A binder for the helix-turn-helix domain-containing DNA-binding protein of Methylobacter sp. S3L5C had to meet two kinds of chemistry on one helical surface. The site combined aliphatic and aromatic side chains, which are favorably buried, with acidic and basic ones, which are costly to remove from water unless they find a partner. A 65-residue minibinder was varied against this surface, each variant being made from the running best and compared with it. All structures and effects on binding were computed rather than measured, and the predictions may be mistaken.

The target sequence was: MKSIETYIEEVKKKLKLATYAQTMQHLGMPRQAWTKIQKGQGVSAKNAIRIASALNIDPAEVLAVSMALQAENNETRNLWLRIAKDYETDHEEAI

The starting binder was: SREERMERELRRLRKLIRRFLRVVMAAENGGGDDEEDDEIEEELQRLLKRIQEAIEELIEDEKKQ

The predicted pose of the binder on its target:
Amino acid sequence: MKSIETYIEEVKKKLKLATYAQTMQHLGMPRQAWTKIQKGQGVSAKNAIRIASALNIDPAEVLAVSMALQAENNETRNLWLRIAKDYETDHEEAI
Amino acid sequence: SREERMERELRRLRKLIRRFLRVVMAAENGGGDDEEDDEIEEELQRLLKRIQEAIEELIEDEKKQ
Repeated sequence: MKSIETYIEEVKKKLKLATYAQTMQHLGMPRQAWTKIQKGQGVSAKNAIRIASALNIDPAEVLAVSMALQAENNETRNLWLRIAKDYETDHEEAI
Repeated sequence: SREERMERELRRLRKLIRRFLRVVMAAENGGGDDEEDDEIEEELQRLLKRIQEAIEELIEDEKKQ
């Protein structure tokens, strides 16, 4: 399953930043948020937009992944993951 | 068919999610007064409710076999 940590890793790689602290600073996110993201927590809609902008992808994809991580049951989680996958598949048009 | 109906509901849900995110982006860029902020907040709450209802309907529809 793709996670918010994966997106942050991609931002760091794309921008060639030396540290995750620099990556979080670039995104306008507090350093403490990185620790929570590594533990599998989601992000706000605002931060999903910032991450997606850095990667030039649909923020709805990132938000859907965040919602899946926060889901209370497997049915809701699987639905959000399906939604995220659908946005990822449609992303080709954004390029 | 049932599969076709669910796909239409998923497409509608994806459009609602994108609309919600556009309103979030507008709120972040806005320098409006209290009246404009209240209107944006009301729209955000309305869209969140519609998204939640759509999620619940899709899950409920999956249970109808």

In the starting model, the binder's first helix laid I17, F20, L21, V24 and M25 across a nonpolar patch that included target A45, I49, P59, A60 and L63. On either side, binder R14, R18 and E28 formed salt bridges with target D86, D58 and R50, respectively. The second helix brought binder I51, I55, L58 and I59 against the stretch from target E75 to W80.

The first variant, E28→R + L58→V, was predicted to be equivalent to the starting design. Binder E28 had rested against target K46 and paired with target R50, whereas the arginine only grazed target I49. On the second helix, the shorter valine still reached target L79, and elsewhere binder I17 gained contact with target I83. The salt bridge was apparently either dispensable or compensated, and neither substitution was kept.

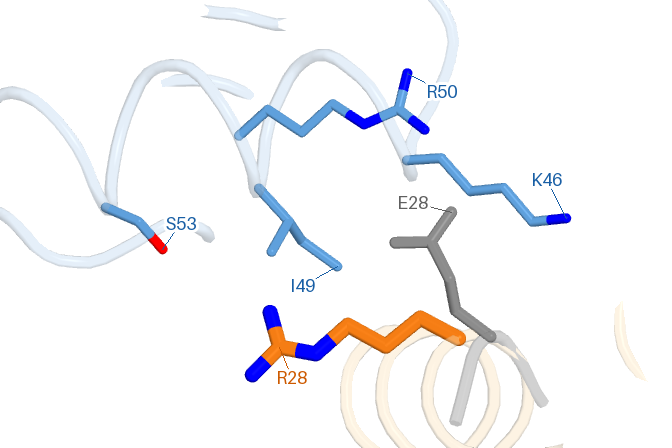
E28→R is shown with the old side chain in gray, the new one in orange, and target K46, I49, R50 and S53 in blue. The close-ups each come from a single predicted structure, whose polar contacts are dashed; the text goes by what most predictions agree on, which may be fewer bonds.

E7→L + I55→P was a loss for predicted binding. Binder position 7, previously without a stable partner, now brushed target R82, and the proline retained the isoleucine's contacts with target L79 and W80. Among other shifts, binder L58 left target L79 and binder E28 lost its salt bridge. Proline lacks the backbone amide hydrogen used in helical hydrogen bonding and may have distorted the second helix, although its effect was not isolated.

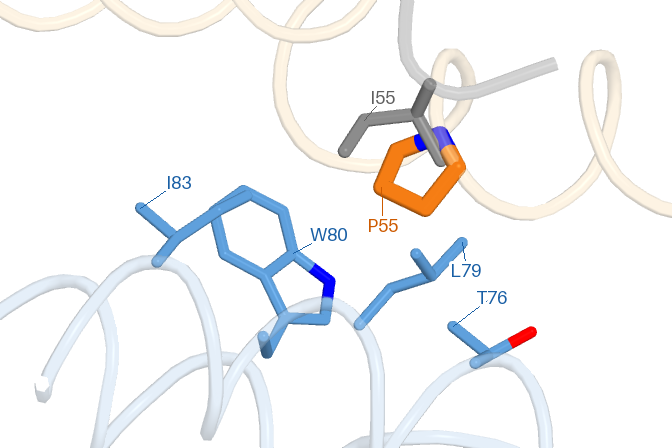
I55→P is shown with target T76, L79, W80 and I83.

The binder with V24→L + E28→K was predicted to underperform the running best. The leucine added target K46 to the valine's contacts with target A45 and I49, while the lysine gave up the salt bridge to target R50 and scarcely reached that residue. Binder K63 also lost its pairing with target E75. Crowding at position 24 or repulsion from the basic target residues could have contributed, though the earlier variant had tolerated a positive charge at position 28.

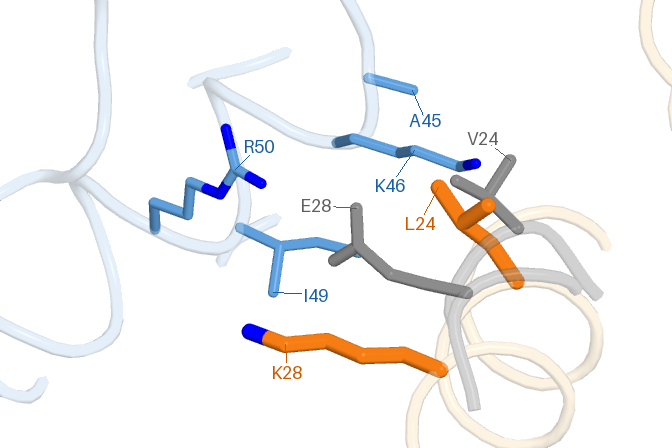
V24→L + E28→K is shown with target A45, K46, I49 and R50.

The calculations flagged E7→L + K63→V as probably looser than the running best. Neither new side chain held a lasting contact with the target, so the salt bridge from binder K63, near the end of the second helix, to target E75 went unreplaced. Binder R14 also switched its salt bridge from target D86 to D90.

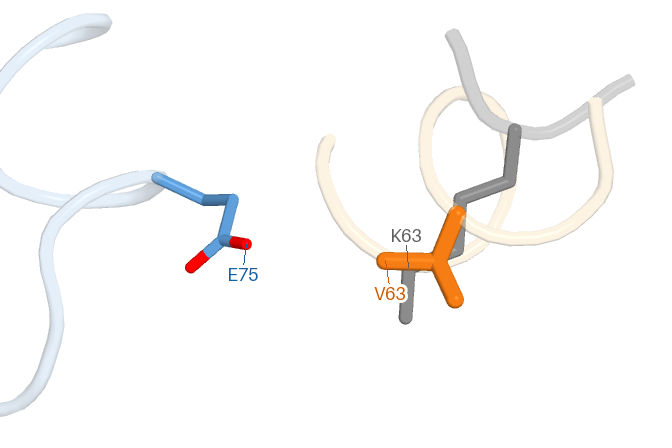
K63→V is shown with target E75.

Under K63→M, predicted affinity for the target held steady. Methionine likewise gave up the salt bridge to target E75 and found no other partner. Losing that bridge was therefore unlikely to explain the preceding result by itself, leaving E7→L or valine's poorer helix propensity as possible causes. The starting design remained the running best.

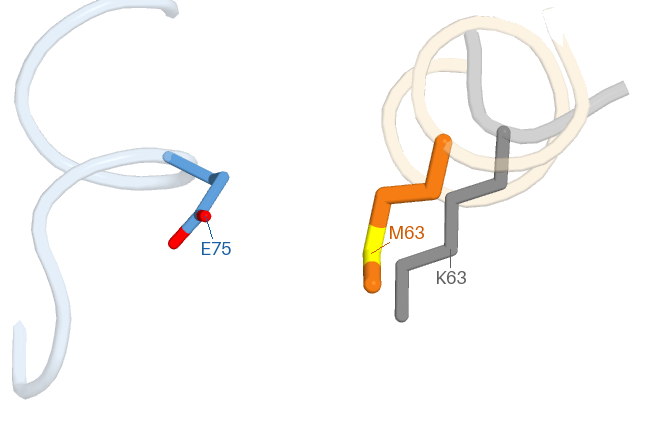
K63→M is shown with target E75.

Set against the running best, R18→G was computed to be better. The arginine, on the first helix, had paired with target D58 and leaned on target Y87, while the glycine made no persistent contact. The contacts did not explain the improvement, although confining a long, charged side chain may have cost more than its interactions returned. R18→G was carried forward.

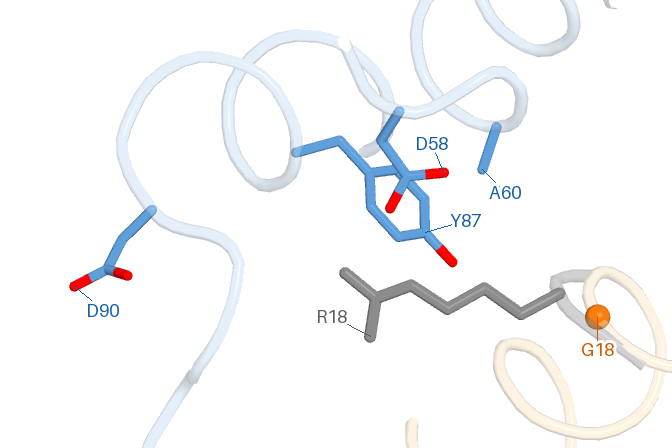
R18→G is shown with target D58, A60, Y87 and D90.

F20→Y + E42→R was a gain for predicted binding. The tyrosine lay against target A45 and L63 just as the phenylalanine had, and binder position 42, on the second helix, had no stable target contact before or after. Either the added hydroxyl or the reversal of charge might have helped, but the unchanged contacts did not distinguish them. Both substitutions entered the running best.

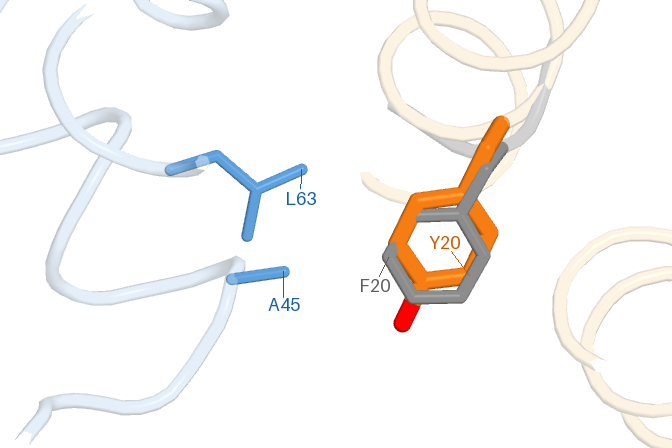
F20→Y is shown with target A45 and L63.

The binder with I17→F fell short of the running best in the predictions. Isoleucine had touched target A60, W80 and Y87, and the larger ring extended to target L63, A64 and I83 as well. However, binder L21 lost target L63, and binder R14 lost both target Y87 and the salt bridge that it by then made with target D90. The ring seemed to have gained its contacts at the expense of its neighbors.

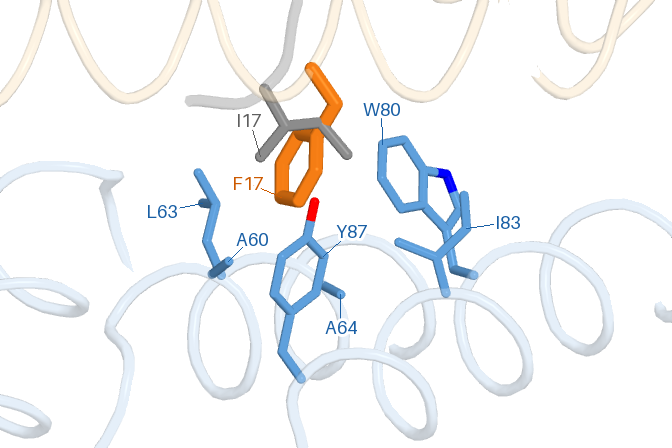
I17→F is shown with target A60, L63, A64, W80, I83 and Y87.

Modelling marked I17→V as probably far looser than the running best. Shorter by one carbon, valine retained target W80 but no longer reached target A60 or Y87, and the bridge from binder R14 to target D90 again disappeared. Taken with the phenylalanine result, this suggested a space that isoleucine filled well, valine underfilled and an aromatic ring crowded.

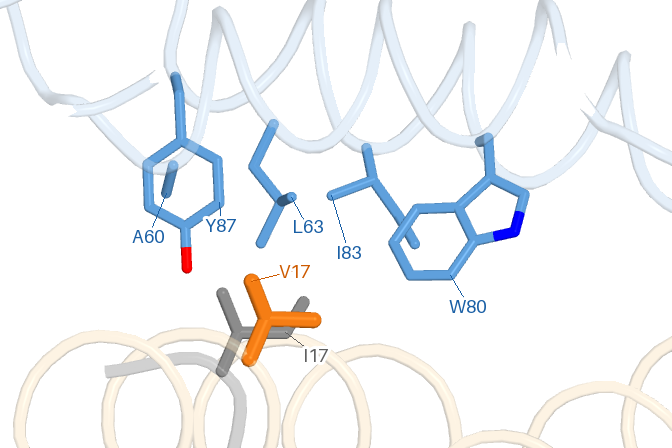
I17→V is shown with target A60, L63, W80, I83 and Y87.

Under L21→N + I55→M, predicted affinity fell sharply, and the binder could not be placed reliably on the target. Binder L21 had sat among target I49, P59, A60 and L63, and binder I55 against target L79 and W80. Burying a polar amide in the leucine's nonpolar surroundings was a plausible cause, but a contribution from the flexible methionine could not be excluded.

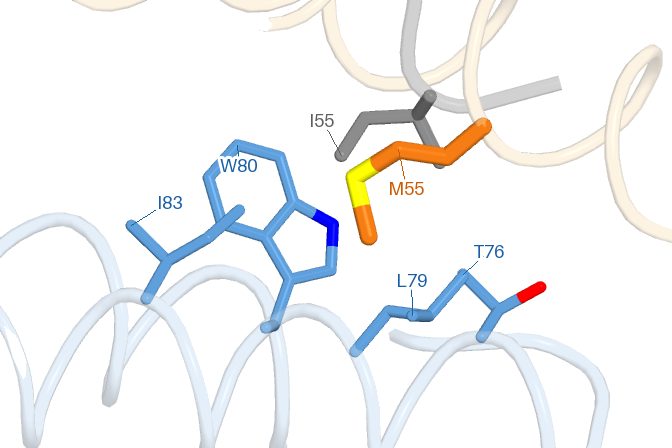
I55→M is shown with target T76, L79, W80 and I83.

Compared with the running best, Y20→I + I59→Q was computed to be far worse, with no dependable binding geometry. The variant removed the aromatic ring that had covered target A45 and L63, and put a polar side chain where isoleucine had met target E75 and T76. Either change might have undermined the packing.

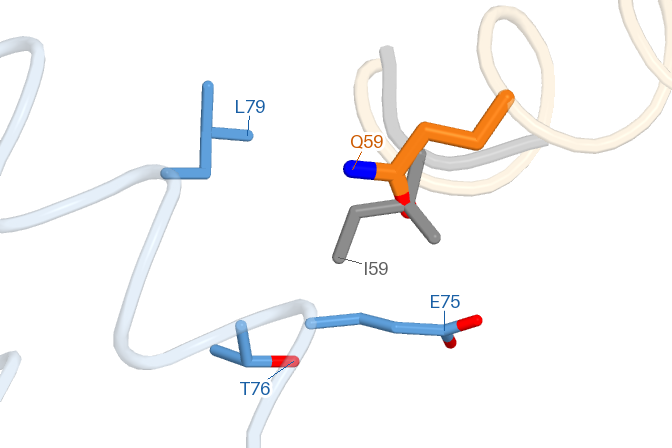
I59→Q, laid onto the earlier design's pose, is shown with target E75, T76 and L79.

Y20→L alone was a large loss for predicted binding and also left the arrangement of the complex uncertain. Because leucine is hydrophobic and favors helices, nonpolar character alone appeared insufficient at this position. Target A45 and L63 were probably better matched by the flat face and longer reach of the ring.

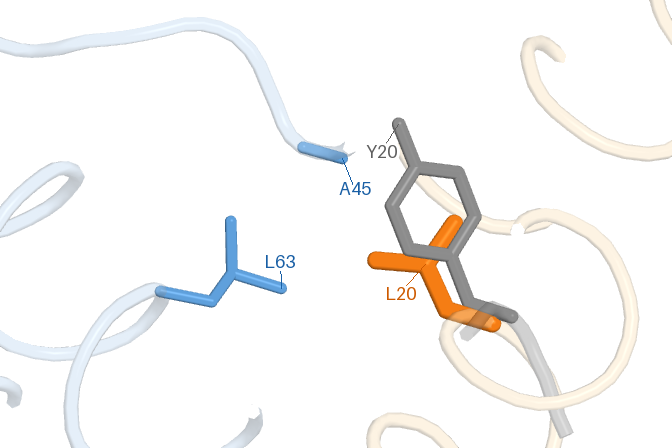
Y20→L is shown with target A45 and L63.

The binder with Y20→W was predicted to trail the running best by a wide margin, and no trustworthy complex emerged. Tryptophan preserved aromaticity, but its fused rings may have been too broad for the space beside target A45 and L63. Of the residues examined at binder position 20, only phenylalanine and tyrosine appeared to fit.

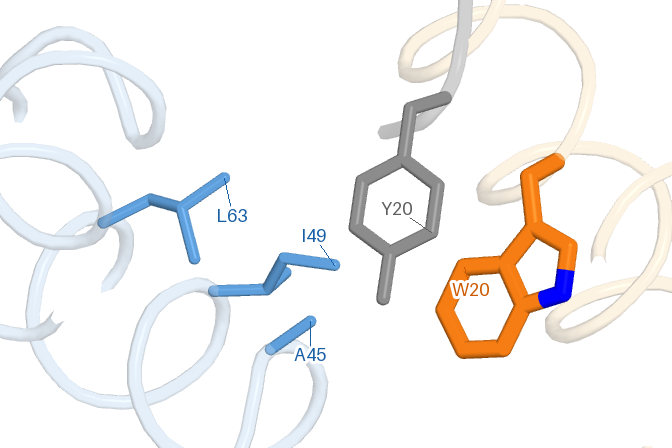
Y20→W, laid onto the earlier design's pose, is shown with target A45, I49 and L63.

R14→H was flagged in the predictions as probably tighter than the running best. The arginine had rested on target Y87 and paired with target D90, whereas histidine lay against target D86 and Y87 and formed hydrogen bonds to both. A compact polar ring that could pack and hydrogen-bond at once seemed to suit this end of the site better than a flexible cation. The substitution was retained.

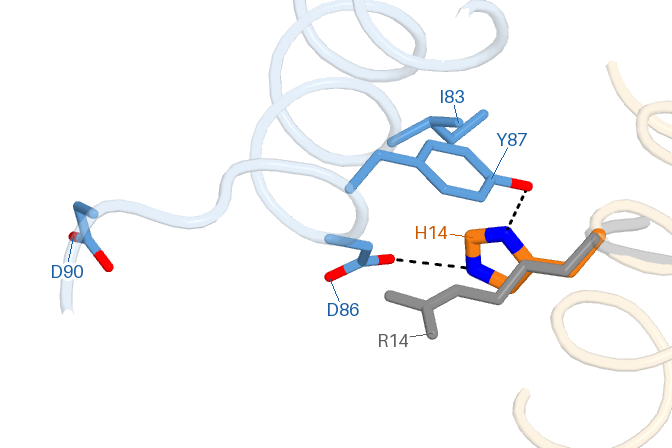
R14→H is shown with target I83, D86, Y87 and D90.

Under Y20→W + I59→V, computed affinity dropped steeply, and the binder had no well-defined placement. The variant enlarged the ring facing target A45 and L63 and shortened the side chain facing target E75 and T76. Since tryptophan alone had already produced a large loss, the result said little about the valine.

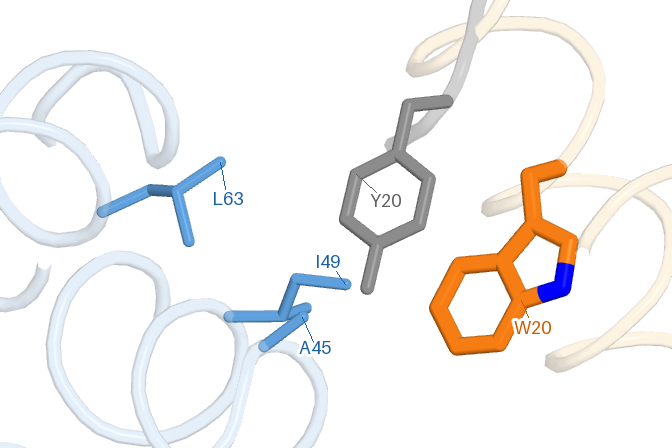
Y20→W from this variant, laid onto the earlier design's pose, is shown with target A45, I49 and L63.

Relative to the running best, L21→D + M25→I was predicted to be far worse, without a reliable model of the new contacts. Both original side chains had touched target I49, and the leucine had also met target P59, A60 and L63. A carboxylate would be expensive to desolvate there. This agreed with the asparagine variant, although neither polar replacement of binder L21 was tested alone.

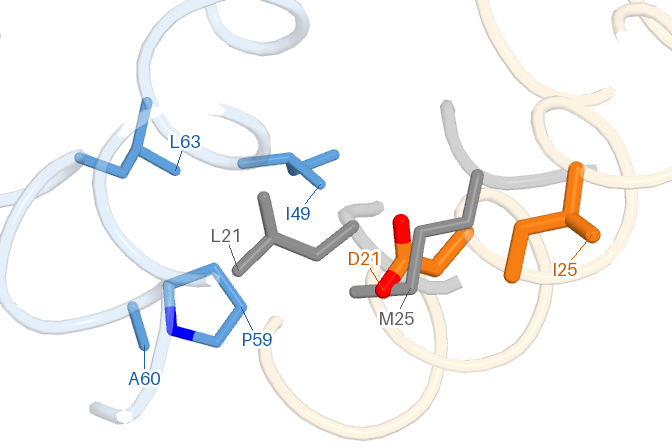
L21→D + M25→I, laid onto the earlier design's pose, is shown with target I49, P59, A60 and L63.

V24→I + E62→I was a large loss for modelled binding and yielded no credible bound arrangement. In the running best, binder V24 fitted against target A45, K46 and I49, while binder E62, on the second helix, formed a salt bridge with target R82. Added bulk at position 24 would be consistent with the earlier leucine variant, but removal of the charge pair was also a possible cause.

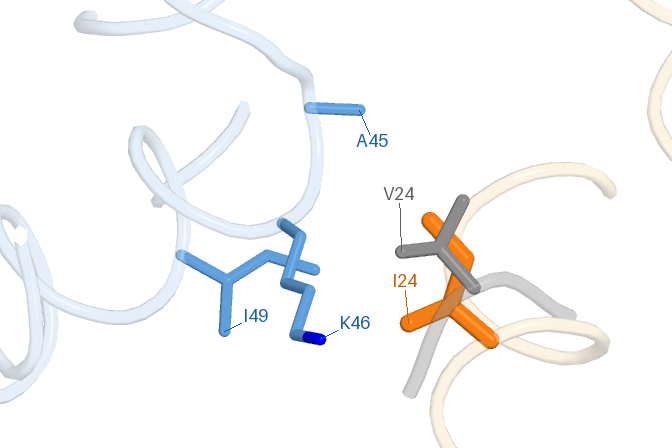
V24→I, laid onto the earlier design's pose, is shown with target A45, K46 and I49.

The binder with I59→F was expected to bind far more weakly than the running best, and its position on the target was unresolved. Isoleucine had lain against target E75 and T76. That polar stretch of helix may have offered no recess for a rigid phenyl ring.

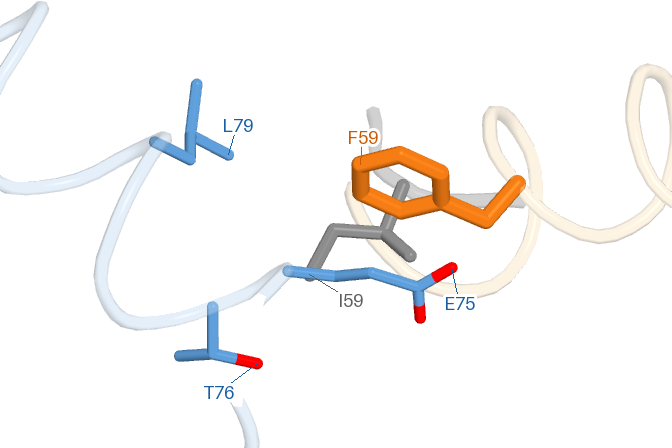
I59→F, laid onto the earlier design's pose, is shown with target E75, T76 and L79.

The calculations marked E28→M + I59→V as probably tighter than the running best. Methionine surrendered the salt bridge to target R50 but lay along target K46, I49 and R50, while the valine kept target E75 and lost T76. Lysine and arginine carry their charges on hydrocarbon stems, which together with target I49 could have offered methionine a nonpolar surface. The individual contributions were not separated, and both substitutions were kept.

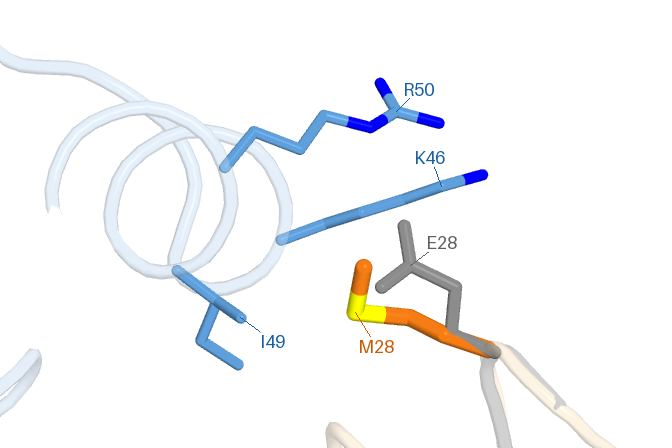
E28→M is shown with target K46, I49 and R50.

The best design overall thus carried R14→H + R18→G + F20→Y + E28→M + E42→R + I59→V. It was predicted to bind far better than the starting design, and its interface was modelled with confidence.

Its sequence was: SREERMERELRRLHKLIGRYLRVVMAAMNGGGDDEEDDEIERELQRLLKRIQEAIEELVEDEKKQ

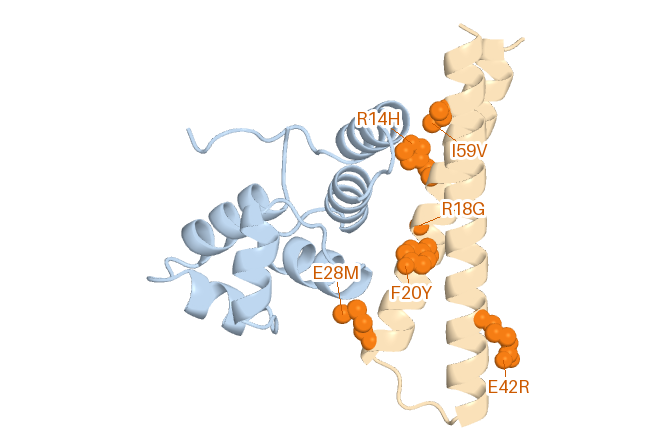
The whole final complex is shown with the target in pale blue, the binder in pale orange, and the side chains that differ from the start as orange spheres.

Taken together, the predictions favored a closely fitted nonpolar face on the binder's first helix. The clearest preferences were for isoleucine at position 17, against target A60 and W80, and for a single six-membered aromatic ring at position 20, against target A45 and L63. Paired substitutions gave less direct support for leucine at 21, a small valine at 24 and methionine at 28, all gathered around target I49. Toward the other end of this face, histidine at binder position 14 was preferred for target D86 and Y87, and glycine was preferred to arginine at 18. On the second helix, the favored design retained aliphatic residues at 51, 55 and 58 over target L79 and W80, a modest branched side chain at 59 beside target E75, and glutamate at 62 opposite target R82.

The predictions disfavored valine or phenylalanine at binder position 17, aliphatic residues or tryptophan at 20, and phenylalanine at 59. With less certainty, they also argued against polar residues at 21, extra bulk at 24 and proline within the second helix. Several salt bridges were given up without a net penalty, so this target appeared to reward side chains of matching size and shape more consistently than it rewarded charge pairing.